# Editing a nanobody against Cmr5

The target is Cmr5, a protein associated with the CRISPR type III-B/RAMP module, from an Acidobacteriota bacterium. The binder is a 123-residue nanobody, numbered sequentially and not by an antibody scheme.

Target sequence: MTSLTLAHRRDIDRSKESLVKAAETLLTEAQVTEIPAKEFGHSQLRNLIAVALETESPAVVLNFIRYQMGRAGRNKGWANVAVGSDKKLGDRFIEEIEKGEVARSLAALPSLSGDAMLRQLAQIELIRHFLGFASRYMKYLDLKRPPRDRGTEEGDRS

Starting design: QVQLQESGGGLVQAGGSLRLSCTASGRTSRLNVMGWFRQAPGKDREFVAAISRSGGSTDNAGSVKGRFTISRDNAKNTVYLQMNSLKPEDTAVYYCAAARFYRGRDESDFDYWGQGTQVTVSS

In silico complex, binder last:
């Protein structure tokens, strides 16, 4: 059974600072506090993390994000575009995983050269850390939302 | 429904300033973006500026960048367009617009519209 070694985990640990910065920058630039909390917030990130914890395949995580962007209703927040931008929120997450800091961190792990299985395990581990950092920062950002936009939302007129 | 009411239009000399206001009423709690479009005679409506619900983020068309400032007062559900250094080509009917989500700068990206206010900039 293929598994990450202590050396692999030490190399991944060295990436965590840049992953924290990338996660916080993503949420800030996406202006997530402007999205109603019931459409995007800590709970949506927890759902994505749950998917990431139940699979070793990065493709499954990307598929889930794309699904959320395409559905109508409560999870429209994944399709939100920040004022002054043309990028949907979900696309920002996909971009970080495929081309951004997650991808750069994966490429910088020399102990994984030539082993496609170890590369996939490292990739999903980096994704899990990145999403965890995003989730923690989202919890902090929720304090900055207008009170009417937090959780238990009945602020929409019916 | 959401109703948008513009005010503040008028006649002004080139180089002058004018401030437009737009007050939103009705079911406004989920409007995440408000903004301004303008339509000169014989032309399509064009995007001018937009502002997020909090007022923390703005988007400005290149032709007005540096001259127009969009702002808002959430206590009054009012958005302002401060127009400085006005030019004759700024002459148009200015429309307030709003949407639940900001999707882009196109007319079709906005759900609610005001009746418009005329701005005329003389030479």
């Amino acid at each position: 059974m293929t598994s990450l070694t202590l050396a692999h985990r030490r190399d991944i640990d060295r990436s965590k600072e840049s992953l924290v910065k990338a996660a916080e920058t993503l949420l800030t630039e996406a202006q997530v506090t402007e999205i109603p909390a019931k459409e995007f917030g800590h709970s949506q990130l927890r759902n994505l993390i749950a998917v990431a914890l139940e699979t070793e395949s990065p493709a499954v995580v990307l598929n889930f994000i794309r699904y959320q962007m395409g559905r109508a209703g409560r999870n429209k927040g994944w399709a939100n575009v920040a004022v002054g931008s043309d990028k949907k929120l979900g696309d920002r997450f996909i971009e970080e995983i495929e081309k951004g800091e997650v991808a750069r961190s994966l490429a910088a792990l020399p102990s994984l050269s030539g082993d496609a299985m170890l590369r996939q395990l490292a990739q999903i581990e980096l994704i899990r850390h990145f999403l965890g950092f995003a989730s923690r920062y989202m919890k902090y950002l929720d304090l900055k939302r207008p009170p009417r936009d937090r959780g238990t939302e009945e602020g929409d007129r019916s | 429904q959401v109703q948008l009411q513009e005010s503040g239009g008028g006649l002004v000399q080139a180089g002058g300033s004018l401030r437009l206001s737009c007050t939103a009423s009705g079911r406004t709690s989920r409007l995440n973006v408000m903004g301004w479009f303008r339509q000169a005679p014989g032309k399509d409506r064009e995007f001018v500026a937009a502002i997020s619900r909090s007022g923390g983020s703005t988007d400005n068309a290149g032709s007005v960048k540096g001259r127009f400032t969009i702002s808002r007062d959430n206590a009054k559900n009012t958005v302002y367009l401060q127009m400085n250094s006005l030019k004759p080509e700024d002459t148009a009917v200015y429309y307030c617009a709003a949407a639940r989500f900001y999707r882009g700068r196109d007319e079709s990206d906005f759900d609610y519209w005001g009746q418009g206010t005329q701005v005329t900039v003389s030479s």

Every structure and binding outcome here is computed, and none is measured.

The starting design sits mostly on target loops. In CDR1, binder Asn32 rests on target Pro36, and binder Arg30 lies near the like-charged Lys38. In CDR2, Ser52 touches target Glu34 and Val83, Arg53 and Ser54 hydrogen-bond to Glu34, and Arg53 forms a salt bridge with Asp149. Binder Ser57 hydrogen-bonds to target Gln31, while binder Asp59 lies against Gly84.

In CDR3, Arg100 pairs with target Glu39 near Lys76, Phe101 leans on both, and Tyr102 covers target Val81 through Val83. Each variant edits the running best, initially this design.

## Phe101 to Leu

The Phe101 to Leu variant looks like an improvement in predicted binding. The CDR3 phenyl ring lies against target Glu39 and Lys76, whereas leucine settles against Lys76, Gly77 and Asn80. A smaller, nonplanar hydrophobic group may fit this surface more closely.

Elsewhere, binder Asn32 and Arg53 gain hydrogen bonds to the backbone of target Glu34 and Thr33, respectively, although Arg53 nears the like-charged Arg145 and binder Tyr102 loses its packing on Val81. Leu101 is carried forward.

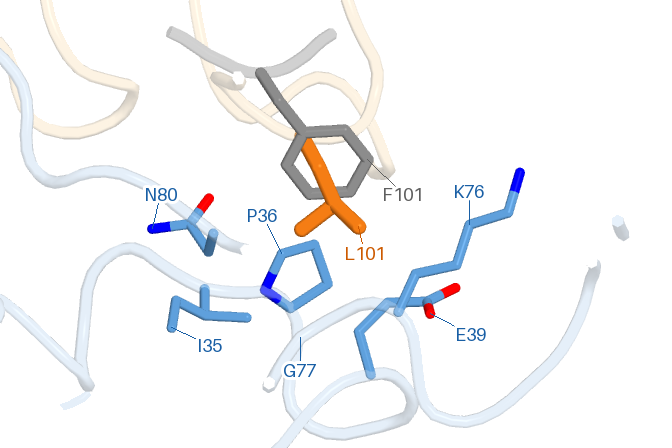
Phe101 to Leu, with the old side chain in gray, the new one in orange, and target residues including Glu39, Lys76, Gly77 and Asn80 in blue. Throughout, dashed lines are the polar contacts of just the one model drawn; the text goes by what most predictions agree on, which may be fewer bonds.

## Gly26 to Ile

If the binder takes on Gly26 to Ile, its predicted engagement with the target is preserved. Neither residue makes a lasting target contact from this CDR1 position, so the added hydrophobic bulk apparently has nothing to work on. Gly26 stays.

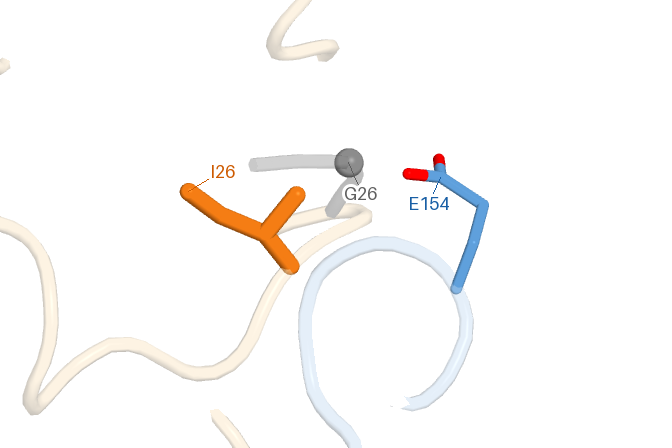
Gly26 to Ile, shown with target Glu154.

## Ser52 to His

With Ser52 to His in place, the binder is expected to bind far worse. Serine sits against target Glu34 and Val83, but with histidine no reliable bound arrangement emerges. There are no new contacts to interpret, though a rigid ring plausibly crowds this part of CDR2. The edit is dropped.

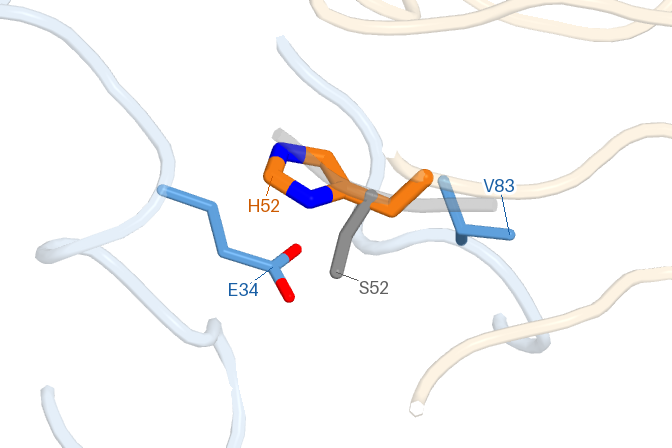
Ser52 to His, shown with target Glu34 and Val83.

## Ser52 to Val

The prediction for Ser52 to Val places it below the running best. Valine only grazes target Glu34 and Val83, and the binder shifts. Binder Ser57 gains a hydrogen bond to Glu34, but Arg53 loses its bonds to target Thr33 and Glu34. A nonpolar side chain that branches right beside the backbone may keep CDR2 from seating well. Ser52 stays.

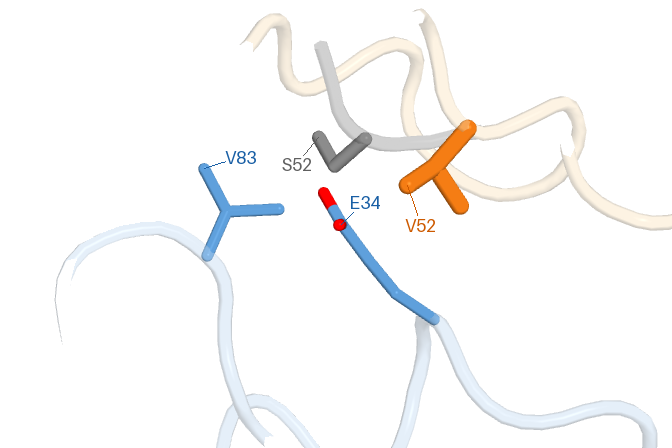
Ser52 to Val, shown with target Glu34 and Val83.

## Arg27 to Lys

Carrying Arg27 to Lys, the binder is predicted to bind like the running best. This CDR1 arginine hydrogen-bonds to the backbone of target Arg157 and touches Arg157 and Ser158, while lysine keeps the charge and rests on Asp156. The particular contacts made at the target's C-terminal end seem to matter little. The edit is not kept.

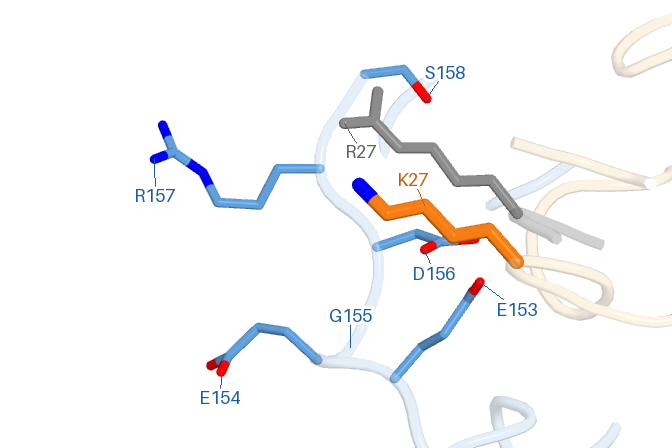
Arg27 to Lys, shown with target Glu153 through Ser158.

## Ser29 to Met

Ser29 to Met looks like a wash in the modelling. Serine, in CDR1, touches and hydrogen-bonds to target Arg148 and Glu153, whereas methionine only lies against Arg148. Either those bonds are worth little, as is common near solvent, or the new packing offsets their loss. Ser29 stays.

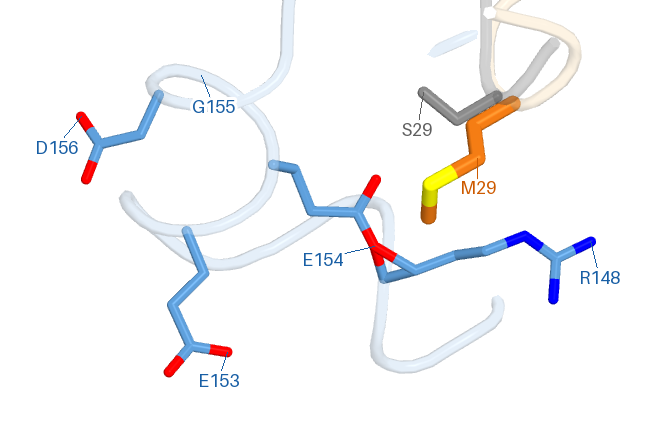
Ser29 to Met, shown with target Arg148 and Glu153 through Asp156.

## Ser52 to Ile

If the binder takes on Ser52 to Ile, its predicted engagement is severely impaired. Isoleucine still contacts target Glu34 and Val83, but the binder moves. Binder Ser54 and Ser57 gain hydrogen bonds to Glu34 and Asp59 reaches Val83, while Arg53 again loses its bonds to Thr33 and Glu34. The resemblance to valine suggests that a branch beside the backbone dislodges the neighboring arginine, with greater bulk costing more. The edit is dropped.

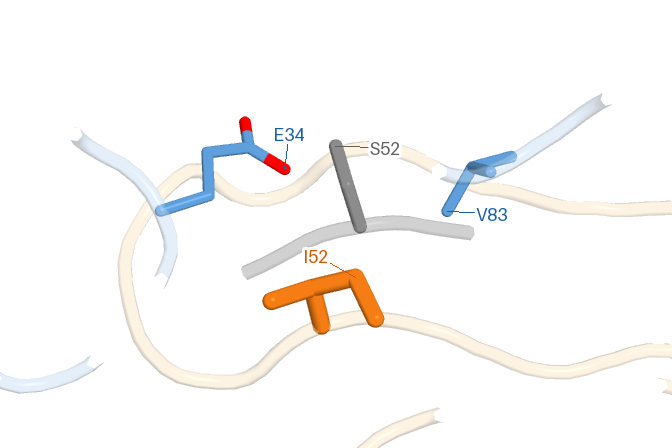
Ser52 to Ile, shown with target Glu34 and Val83.

## Arg103 to Leu

With Arg103 to Leu in place, the binder is expected to bind better. The CDR3 arginine hardly reaches target Val81, while leucine rests on Ala79 in a target helix. A compact hydrophobic side chain probably suits that methyl group better than a long, charged one.

Binder Tyr102 regains its packing on Val81. Binder Asn32 exchanges its hydrogen bond to the Glu34 backbone for one to target Asn80, and now packs against Glu34. Leu103 joins Leu101 in the running best.

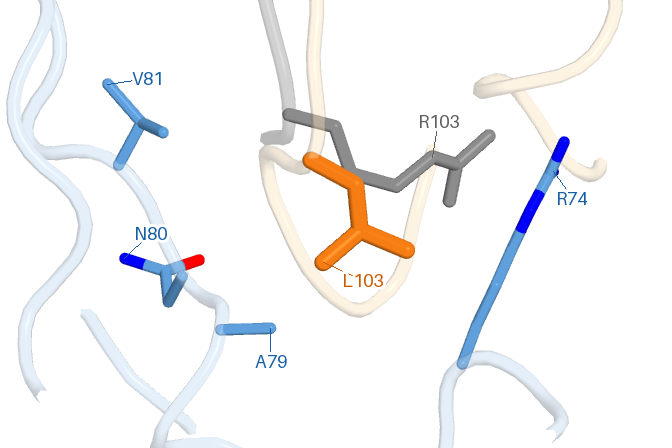
Arg103 to Leu, shown with target Arg74, Ala79, Asn80 and Val81.

## Asp59 to Met

The prediction for Asp59 to Met puts it below the running best. Both side chains lie against target Gly84 from CDR2, and binder Tyr102 even gains contact with Ala82, so the contacts do not explain the decline. A short polar group may simply be better suited to the exposed backbone of a glycine. Asp59 stays.

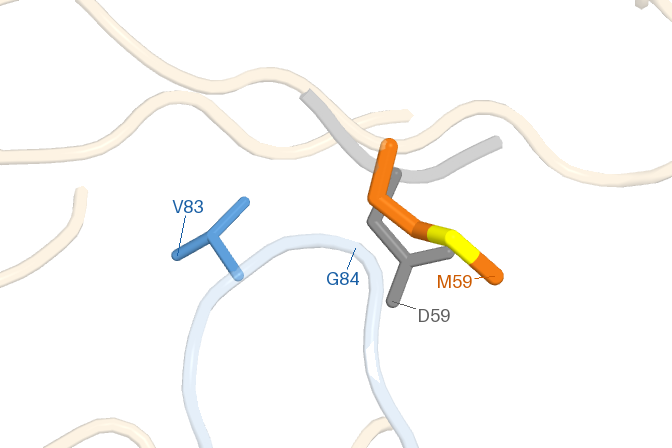
Asp59 to Met, shown with target Val83 and Gly84.

## Asp59 to Pro

Carrying Asp59 to Pro, the binder is predicted to bind far worse than the running best. The contact with target Gly84 disappears and the binder repositions. Binder Ser52 leaves Glu34, and Arg53 loses its bond to the Thr33 backbone. Proline restricts the backbone and lacks an amide hydrogen, so it may distort CDR2 as well as removing a polar group. The edit is dropped.

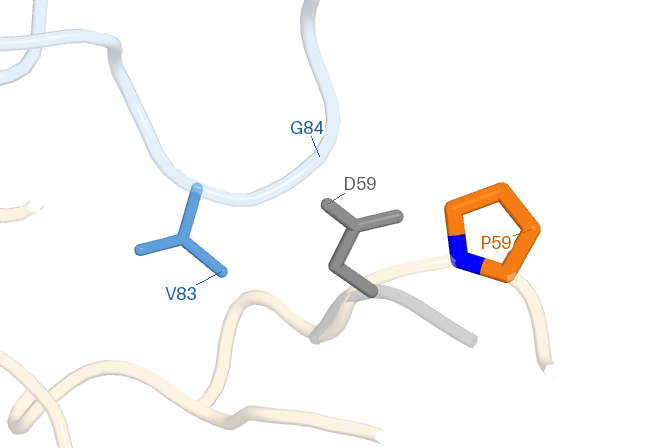
Asp59 to Pro, shown with target Val83 and Gly84.

## Ser52 to Phe

The Ser52 to Phe variant looks like a large step backward in predicted binding. Where serine nestles against target Glu34 and Val83, phenylalanine yields no dependable model of the complex. As with histidine, a ring is probably too bulky here. Ser52 stays.

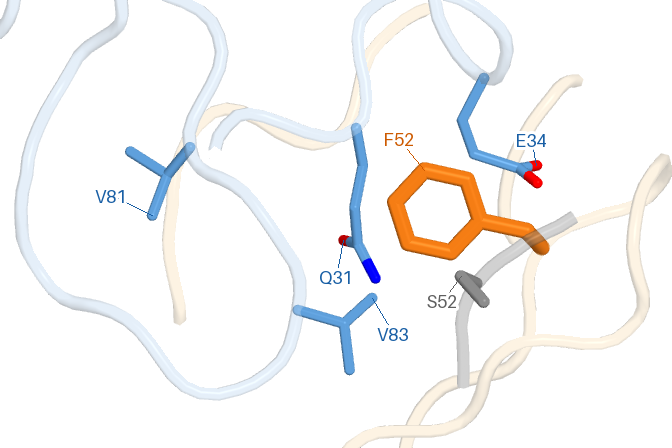
Ser52 to Phe, shown with target Gln31, Glu34, Val81 and Val83.

## Phe110 to Leu

If the binder takes on Phe110 to Leu, its modelled engagement is impaired. Neither residue holds a target contact from this CDR3 position, yet binder Arg53 loses its bond to the Thr33 backbone and its packing on Glu34. The effect seems indirect: the ring may support the binder's own loop structure. Phe110 stays.

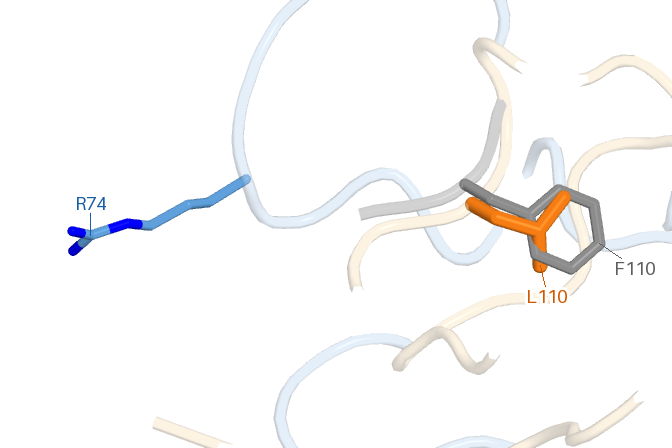
Phe110 to Leu, shown with target Arg74.

## Ser52 to Asn

With Ser52 to Asn in place, the binder is expected to bind better. Asparagine retains serine's contacts with target Glu34 and Val83 and adds a hydrogen bond to Gln31. Binder Asp59 now packs on Val83 and hydrogen-bonds to the Gly84 backbone instead of just lying against it. The amide appears long enough to reach a polar partner without the crowding of a ring or a branch beside the backbone. Asn52 is carried forward with both leucines.

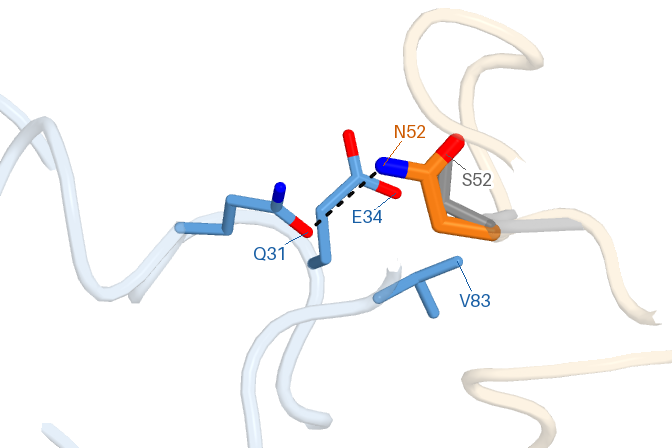
Ser52 to Asn, shown with target Gln31, Glu34 and Val83.

## Asn52 to Tyr

The prediction for Asn52 to Tyr places it far below the running best. Tyrosine touches target Gln31, Glu34 and Val83, and trades the Gln31 hydrogen bond for bonds to Asn80 and the backbone of Val81 and Val83.

Its neighbors lose out, however. Binder Asn32 leaves Glu34 and Asn80 for Pro36, while Arg53 loses its Thr33 bond and approaches the like-charged target Arg148. The ring seems to gain its contacts by displacing more useful ones. Asn52 stays.

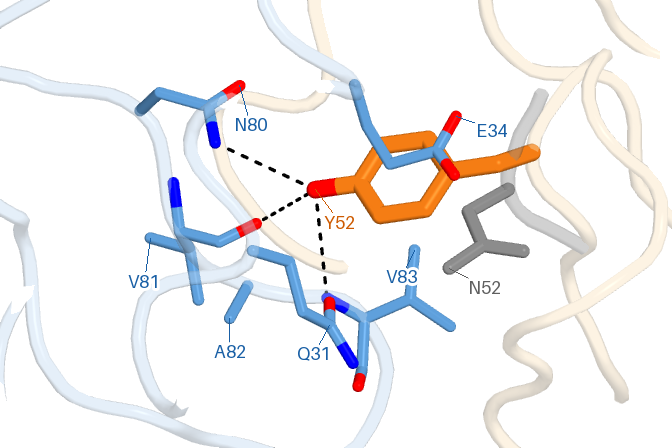
Asn52 to Tyr, shown with target Gln31, Glu34 and Asn80 through Val83.

## Tyr102 to Ile

Carrying Tyr102 to Ile, the binder is predicted to bind far worse. This CDR3 tyrosine covers target Val81 and Val83, while its backbone hydrogen-bonds to Asn80 and the Val81 backbone. With isoleucine, no trustworthy placement is found. The branched side chain may fail both to replace the broad ring and to keep that backbone aligned. Tyr102 stays.

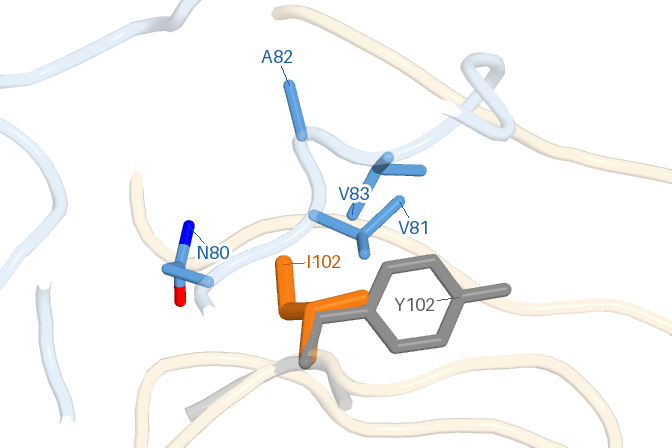
Tyr102 to Ile, shown with target Asn80 through Val83.

## The final design and what the target favors

The best design combines Phe101 to Leu, Arg103 to Leu and Ser52 to Asn. It is predicted to bind far better than the start, with a confidently modelled interface.

Final design: QVQLQESGGGLVQAGGSLRLSCTASGRTSRLNVMGWFRQAPGKDREFVAAINRSGGSTDNAGSVKGRFTISRDNAKNTVYLQMNSLKPEDTAVYYCAAARLYLGRDESDFDYWGQGTQVTVSS

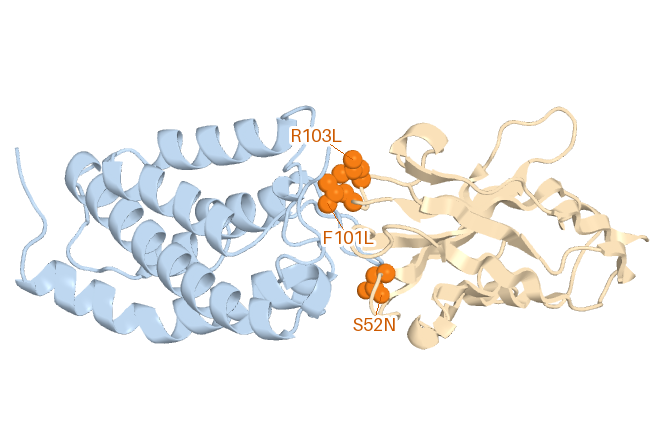
The final complex, with the target in pale blue, the binder in pale orange, and side chains that differ from the start as orange spheres.

The predictions favor a CDR3 with leucines at 101 and 103, packing on target Lys76 to Asn80, and the aromatic Tyr102 lying along Asn80 to Val83. Binder Arg100 adds a salt bridge to target Glu39, though it is never varied.

In CDR2 they favor a small polar residue at 52, best of all asparagine reaching target Gln31, and aspartate at 59 beside the Gly84 backbone. Binder Arg53 and Ser54, also unvaried, hold target Thr33 and Glu34 between them, with Arg53 bridging to Asp149. Loss of the Arg53 bond to Thr33 recurs in variants predicted to be weaker.

The edits tried at binder positions 26, 27 and 29 make little predicted difference. The predictions argue against rings, valine or isoleucine at 52, methionine or proline at 59, isoleucine at 102, and leucine in place of Phe110, even though that residue has no steady hold on the target.